Tuning a nanobody against an Acinetobacter LysR-type protein

The target is an HTH lysR-type domain-containing protein from an unclassified Acinetobacter.

Target sequence: MDRNLQFLAPLNGINEKRLRYFYTVMMFGSMRKAADILNIEQSAMSRQIQLFESELKINLFKRKGRHIIPTEAAYLVLEYFKENKNRENELFDSLT

Starting nanobody, numbered sequentially along the chain: EVQLVESGGGLVQAGGSLRLSCVASGITGSLEGIAWYRQPPGNERDWVATILKKYTYYADSVKGRFTVSRDNAKNTLYLQMNSLEPEDTATYYCWDYNYVIWGQGTLVTVSS

The two are predicted to dock like this:
């Protein structure tokens, strides 16, 4: 298979694990709380969010005082997650 | 379709209290997890509090003053806000993590 065709493959390269980590941070408003919920170290959560931001080439969070605050891009990524859940649910409904 | 509607906002003096409601309609089960966010005038929307099943979580700025609770019989979540400060002035939104939907918001204005 020609490896030069890989750049034409759909970049469904949004990492599902990192998307889930991001979603958890949005749900609990804090990398520490999200890490606790997912039973991982806070430094691992922070690294995964940084990798996700690098992968997407956007900032998802900014610092405001002592806490992080979601950017507008973060809310767009939430909408992407919602659309994926809806398509997934439609598939599973069709299989039953 | 699933909808969230916030209510209970209004004008209140500093030190006062308000209780916000988030009513879900069109759902087929119970609300598992809801986050409250708020957007102060001219600022970004920011996290306030979360209830997931029986667990509750709060932003440091509201901890001890705000309490989130649930009434599953009415598919309603509440945000009890006590000891309100002018910095709490914002439009408050609820967000359901299962359906990934937002309400339309309810305005809270805290006067000094």
């Amino acid at each position: 298979m020609d490896r030069n065709l890989q750049f034409l493959a759909p970049l469904n390269g949004i990492n599902e694990k990192r998307l889930r980590y991001f979603y958890t941070v949005m749900m609990f408003g804090s990398m520490r709380k999200a890490a606790d919920i997912l039973n991982i170290e806070q430094s691992a959560m922070s690294r995964q969010i940084q990798l996700f931001e690098s992968e997407l080439k956007i900032n998802l969070f900014k610092r405001k005082g002592r806490h992080i605050i979601p950017t507008e891009a973060a809310y767009l990524v939430l909408e992407y997650f919602k659309e994926n859940k809806n398509r997934e649910n439609e598939l599973f409904d069709s299989l039953t | 379709e699933v909808q969230l509607v916030e209510s209970g906002g209004g004008l209140v003096q500093a030190g006062g209290s308000l209780r916000l409601s988030c009513v879900a309609s069109g759902i087929t089960g119970s609300l598992e997890g809801i986050a409250w966010y708020r957007q102060p005038p001219g600022n970004e929307r920011d996290w306030v509090a979360t209830i997931l099943k029986k667990y509750t979580y709060y932003a440091d700025s509201v901890k001890g003053r705000f309490t989130v609770s649930r009434d599953n019989a009415k598919n309603t979540l509440y945000l009890q806000m006590n000891s309100l400060e002018p910095e709490d002035t914002a439009t408050y939104y609820c967000w359901d993590y299962n359906y990934v939907i937002w309400g339309q918001g309810t305005l809270v204005t805290v006067s000094s």

All the structures and binding outcomes here are computational estimates, and none has been measured.

1. The starting nanobody is the first parent. Its Tyr57 rests on target Phe28 and Ile37, its Tyr97 on target Tyr23 and Met27, and the backbones of Tyr97 and Asn98 hydrogen-bond to target Tyr23 and Lys85, respectively. Do asparagine in place of Tyr57, histidine in place of Tyr97 and leucine in place of Asn98 favour binding or disfavour it? They are predicted to disfavour it. No reliable bound structure emerges. Losing aromatic surface may hurt, but the three effects can't be separated.

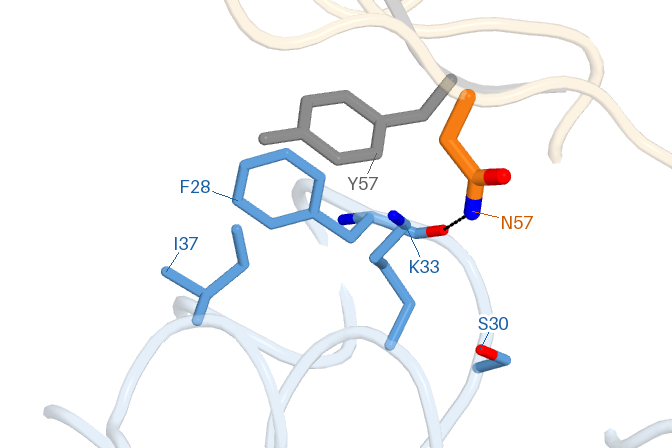
Asparagine (orange) in place of binder Tyr57 (grey), with target Phe28, Ser30, Lys33 and Ile37 in blue. Here and below, any dashes link polar atoms that lie close in one sampled model; the text goes by what most predictions agree on, which may be fewer bonds.

2. Gly33, in the binder's first binding loop (CDR1), only grazes target Met27. Is binding preserved, improved or reduced with tyrosine in its place? Greatly reduced, the prediction says. The variant can't be placed on the target with confidence, perhaps because there is too little room here for a large ring.

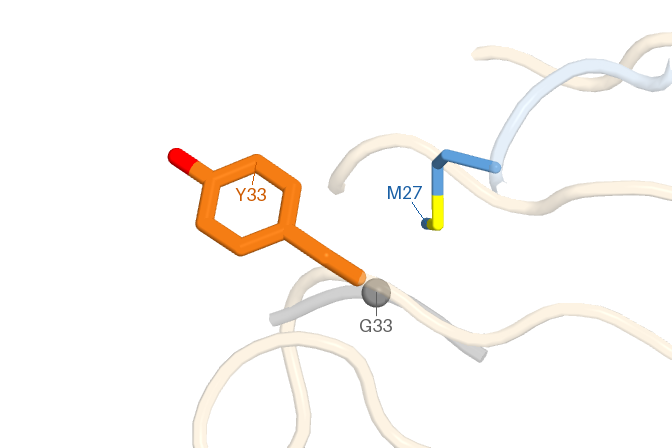
Tyrosine in place of binder Gly33, overlaid on the parent's pose beside target Met27.

3. Binder Thr50, in CDR2, hydrogen-bonds to the backbone of target Met27 and lies against Met27 and Phe28. Binder Tyr57 meets target Phe28 and Ile37, while Asn98 bonds through its backbone to target Lys85. How is predicted binding affected by tryptophan in place of Thr50, phenylalanine in place of Tyr57 and glutamate in place of Asn98? Very negatively, leaving no dependable complex. Tryptophan could crowd the threonine's site, though any of the three may contribute.

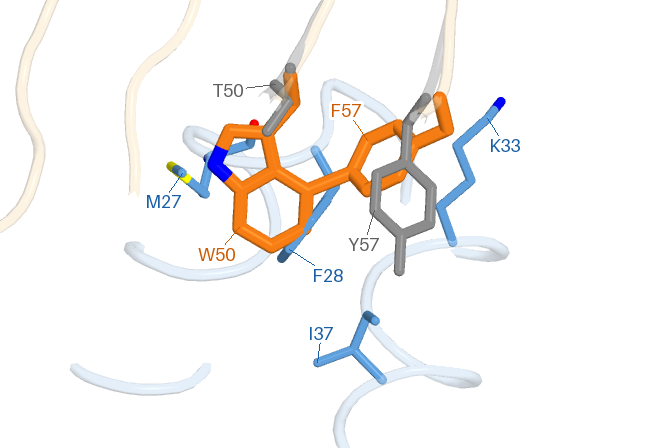
Tryptophan and phenylalanine in place of binder Thr50 and Tyr57, overlaid on the parent's pose with target Met27, Phe28, Lys33 and Ile37.

4. Binder Ala35, in CDR1, makes only marginal contact with target Met27. What happens to affinity when glycine takes its place? Computed affinity falls steeply, and the binding geometry becomes uncertain. So faint a contact doesn't explain the loss; the missing methyl group may have helped keep the nanobody's own structure firm.

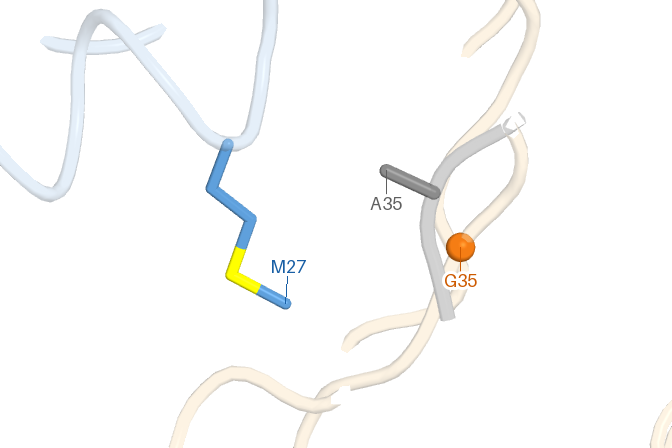
Glycine in place of binder Ala35, with target Met27.

5. Next door, binder Ile34 also just brushes target Met27. Is phenylalanine in place of Ile34 enhancing, neutral or detrimental for modelled affinity? Detrimental. The ring adds no real contact of its own. Binder Trp102 gains target Leu78, but target Tyr23 loses both its packing with binder Trp95 and its hydrogen bond to the backbone of binder Tyr97. The extra bulk may nudge CDR3, the loop carrying those two residues.

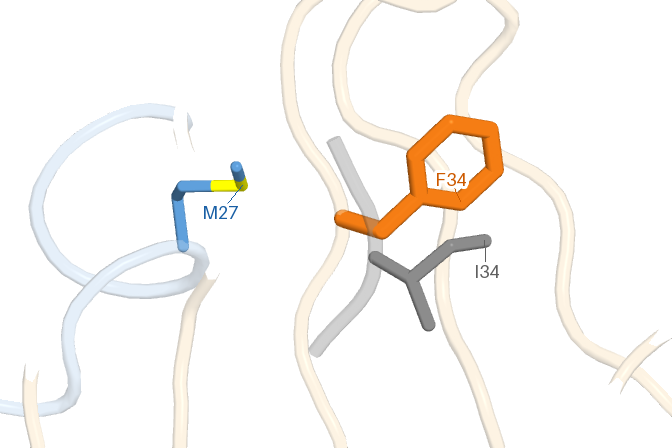
Phenylalanine in place of binder Ile34, with target Met27.

6. The ring of binder Tyr57, in CDR2, covers the hydrophobic target pair Phe28 and Ile37. Does proline in its place favour binding or disfavour it? It strongly disfavours predicted binding, and no convincing complex appears. Proline offers no aromatic face and restricts the backbone, so it probably costs both packing and local shape.

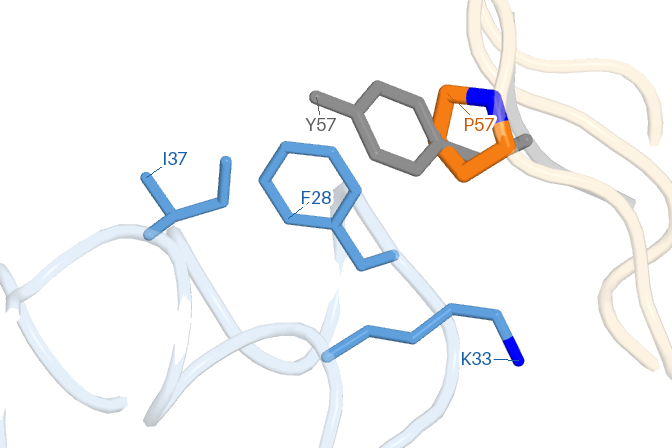
Proline in place of binder Tyr57, with target Phe28, Lys33 and Ile37.

7. Binder Ile51, in CDR2, scarcely reaches target Met27. With valine in its place, is binding expected to be preserved, improved or reduced? Reduced. Valine is just as peripheral, and the backbone of binder Tyr58 gains a hydrogen bond to target Lys33. However, binder Asp46 loses its bond to target His67, and target Tyr23 again loses the Trp95 packing and Tyr97 backbone bond. Trimming the side chain seems to shift how the nanobody sits.

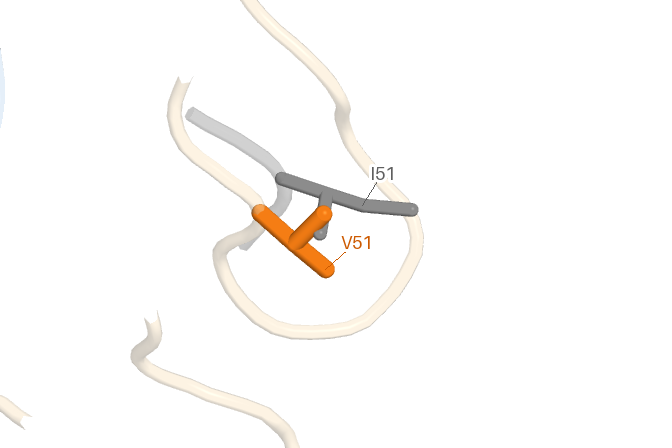
Valine in place of binder Ile51, with no target residue near enough to show.

8. Binder Thr50 bonds to the backbone of target Met27 and touches Phe28. In CDR3, Tyr99 skims target Lys82, and Val100 leans on target Phe81 and Lys82. How is binding affected by valine in place of Thr50, phenylalanine in place of Tyr99 and isoleucine in place of Val100? Very negatively in the prediction, with no trustworthy structure to inspect. Valine lacks threonine's hydrogen-bonding hydroxyl, a plausible cause that this trial doesn't isolate.

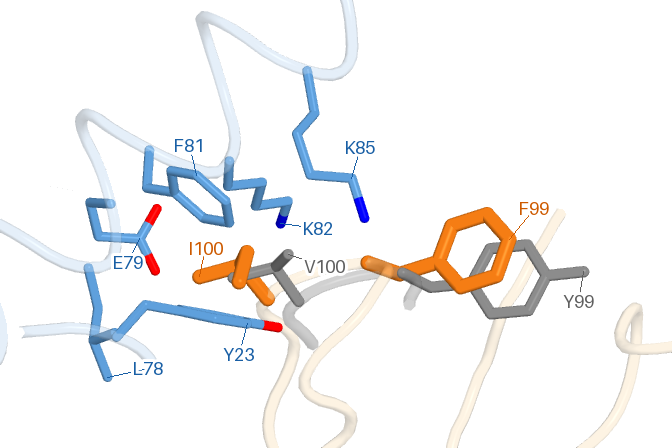
Isoleucine and phenylalanine in place of binder Val100 and Tyr99, overlaid on the parent's pose near target Tyr23, Leu78, Phe81, Lys82 and Lys85.

9. Binder Ile101, in CDR3, sits at the edge of contact with target Lys82. What happens to affinity when glutamate replaces it? Predicted affinity rises, and this variant becomes the parent. Glu101 forms a salt bridge with Lys82. The gain probably comes from offering the positively charged lysine a negative partner where there was only hydrocarbon.

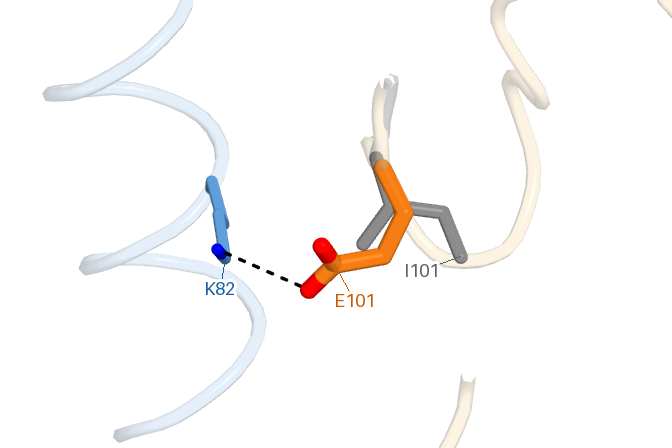
Glutamate in place of binder Ile101, with target Lys82.

10. Binder Tyr99 has only a glancing contact with target Lys82. Is arginine in its place enhancing, neutral or detrimental? Severely detrimental to computed affinity, so the parent keeps its tyrosine. The arginine finds no lasting partner on the target, and binder Asp46 slips off target Ile69. That change elsewhere suggests an altered fit, though the contacts don't account for so large a drop.

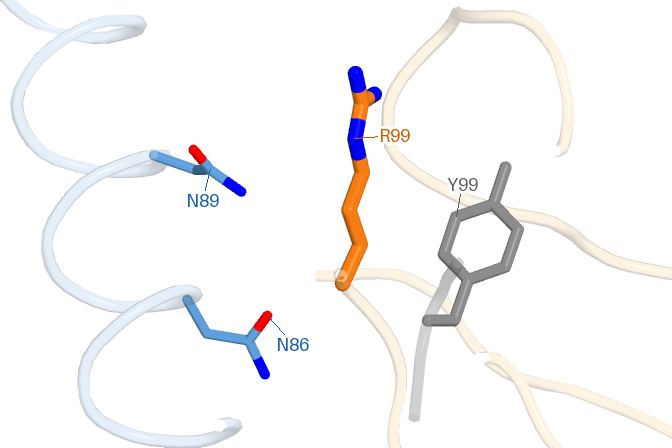
Arginine in place of binder Tyr99, with target Asn86 and Asn89.

11. Binder Tyr57 still lies against target Phe28 and Ile37. Does phenylalanine in its place, this time alone, favour binding or disfavour it? It is predicted to disfavour it heavily, and the bound arrangement is unresolved. Only a hydroxyl has gone, which suggests that this site needs tyrosine's polar tip along with its ring.

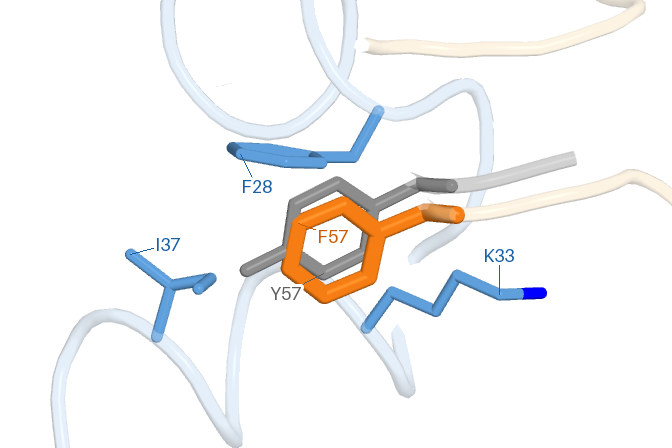
Phenylalanine in place of binder Tyr57, with target Phe28, Lys33 and Ile37.

12. Binder Glu101 holds target Lys82 in a salt bridge. Is modelled binding preserved, improved or reduced with histidine in its place? Sharply reduced, with no credible placement on the target. Histidine is mostly uncharged at neutral pH and can't replace a carboxylate, which supports the idea that negative charge is what helps here.

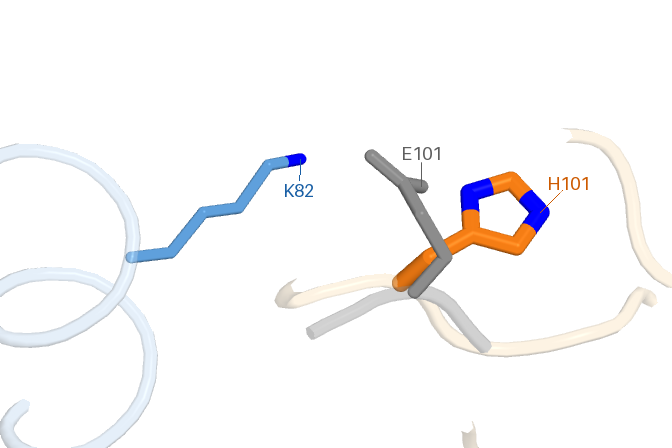
Histidine in place of binder Glu101, overlaid on the parent's pose beside target Lys82.

13. Binder Tyr99 remains on the fringe of target Lys82. How is predicted binding affected by aspartate in its place? Very negatively. There is no reliable complex to show why, but simply adding another acid in the lysine's neighbourhood doesn't repeat the benefit of Glu101.

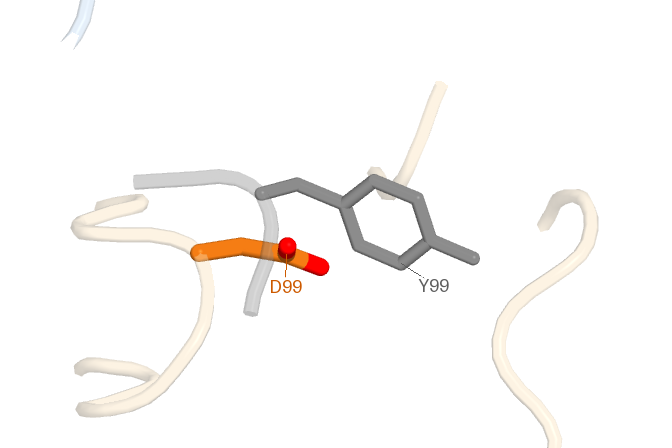
Aspartate in place of binder Tyr99, with no target residue close enough to draw.

14. Binder Leu52 touches target Phe28, and binder Val100 now touches only target Lys82. Binder Tyr97 rests on target Tyr23 and Met27, with a backbone hydrogen bond to Tyr23. What happens to affinity with glutamine in place of Leu52, alanine in place of Tyr97 and phenylalanine in place of Val100? Computed affinity rises, and all three substitutions pass into the new parent. Gln52 reaches target Met27 as well as Phe28, and Ala97 keeps the tyrosine's partners and backbone bond. Phe100 spreads across target Tyr23, Phe81, Lys82 and Lys85. Two aromatic rings and the hydrocarbon stems of two lysines should suit a phenyl group, but the credit belongs to the trio together.

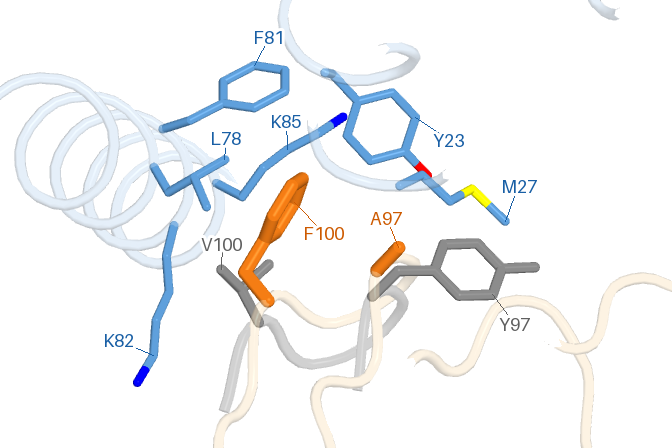
Phenylalanine and alanine in place of binder Val100 and Tyr97, with target Tyr23, Met27, Leu78, Phe81, Lys82 and Lys85.

15. In this parent, binder Tyr99 still hardly meets target Lys82. Is arginine in its place enhancing, neutral or detrimental here? Enhancing, according to the prediction, and the variant becomes the parent. Arg99 itself only grazes Lys82, so direct contacts don't explain the gain. The same substitution fares badly in trial 10; the new neighbours, Ala97 and Phe100, may change what the loop can accommodate.

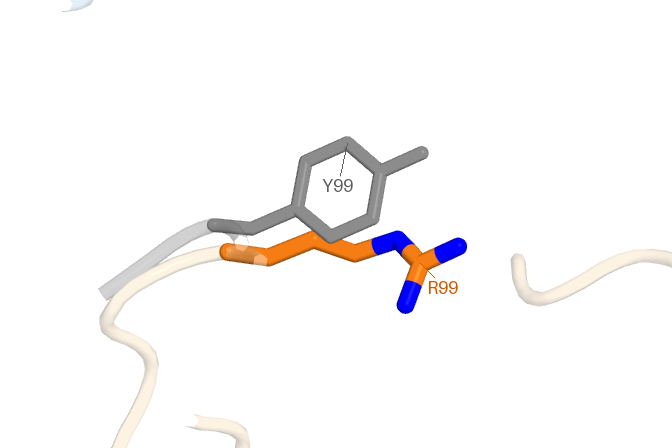
Arginine in place of binder Tyr99, with no target residue within drawing range.

16. Binder Gly33 has little contact with target Met27. Does alanine in its place favour binding or disfavour it? Neither, it seems: predicted binding is about the same, and the parent keeps glycine. The added methyl settles against Met27 without a clear benefit. Taken with trial 2, this suggests room for a small side chain but not a bulky one.

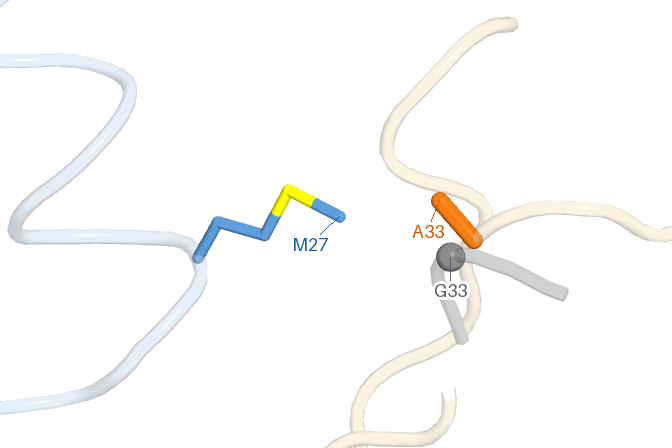
Alanine in place of binder Gly33, with target Met27.

17. Binder Tyr57 now contacts target Lys33 as well as Phe28 and Ile37. Is binding preserved, improved or reduced with phenylalanine in its place? Reduced, as computed, so tyrosine stays. Phenylalanine keeps both hydrophobic partners but loses Lys33, consistent with the hydroxyl serving the polar edge of this patch.

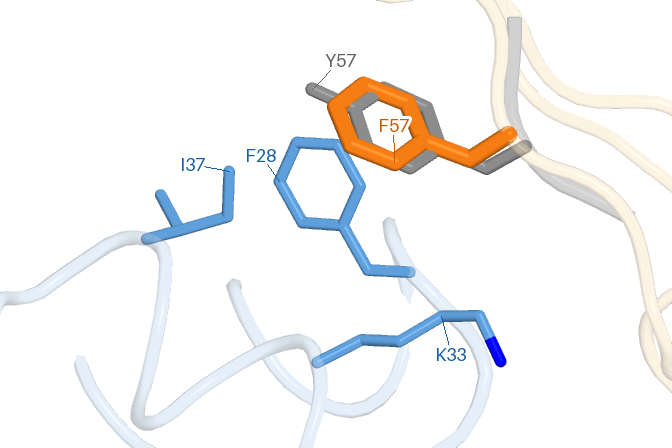
Phenylalanine in place of binder Tyr57, beside target Phe28, Lys33 and Ile37.

The best design overall comes from trial 15 and is predicted to bind far better than the start, in a confidently modelled complex. It carries Gln52, Ala97, Arg99, Phe100 and Glu101.

Final sequence: EVQLVESGGGLVQAGGSLRLSCVASGITGSLEGIAWYRQPPGNERDWVATIQKKYTYYADSVKGRFTVSRDNAKNTLYLQMNSLEPEDTATYYCWDANRFEWGQGTLVTVSS

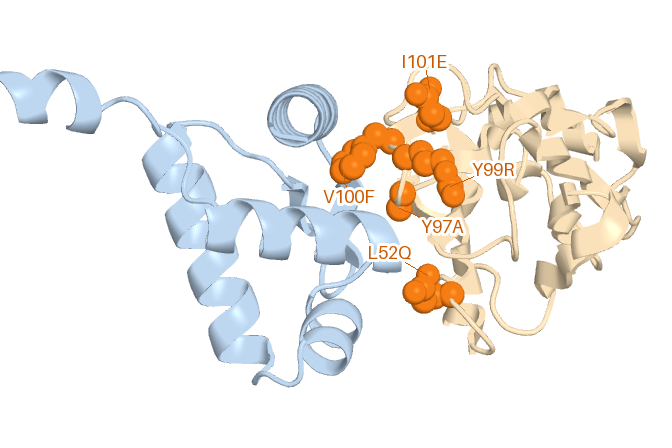
The final complex, with the target pale blue, the binder pale orange and the side chains that differ from the start as orange spheres.

So what does this target want? Around target Tyr23, Phe81 and Lys82, the predictions favour a CDR3 that combines aromatic packing with one well-placed charge. Glutamate at binder position 101, paired with Lys82, is the most clearly explained gain. Phenylalanine at 100 is favoured in company with Gln52 and Ala97, and position 97 can keep its backbone bond without a large side chain.

Around target Met27 and Phe28, the predictions favour tyrosine at binder position 57, hydroxyl included. They also lean towards a small hydrogen-bonding threonine at 50, although it is only ever replaced alongside other residues.

Much of the remaining modelled interface goes untested. Binder Trp95 covers target Tyr23, Met26, Met27 and Leu78. From the nanobody's framework, Trp47 meets target Phe28, while Tyr37, Arg45 and Trp102 gather around target Tyr75. Binder Glu44 pairs with target Lys62, and binder Asp46 with target His67.

The predictions argue against bulk at binder position 33, and against treating Ile34, Ala35 and Ile51 as free to change just because they hardly touch the target. At position 99, aspartate is disfavoured in the one parent tried, and arginine is favoured only once Gln52, Ala97 and Phe100 are present, so a rejected substitution can deserve another look when its neighbours change.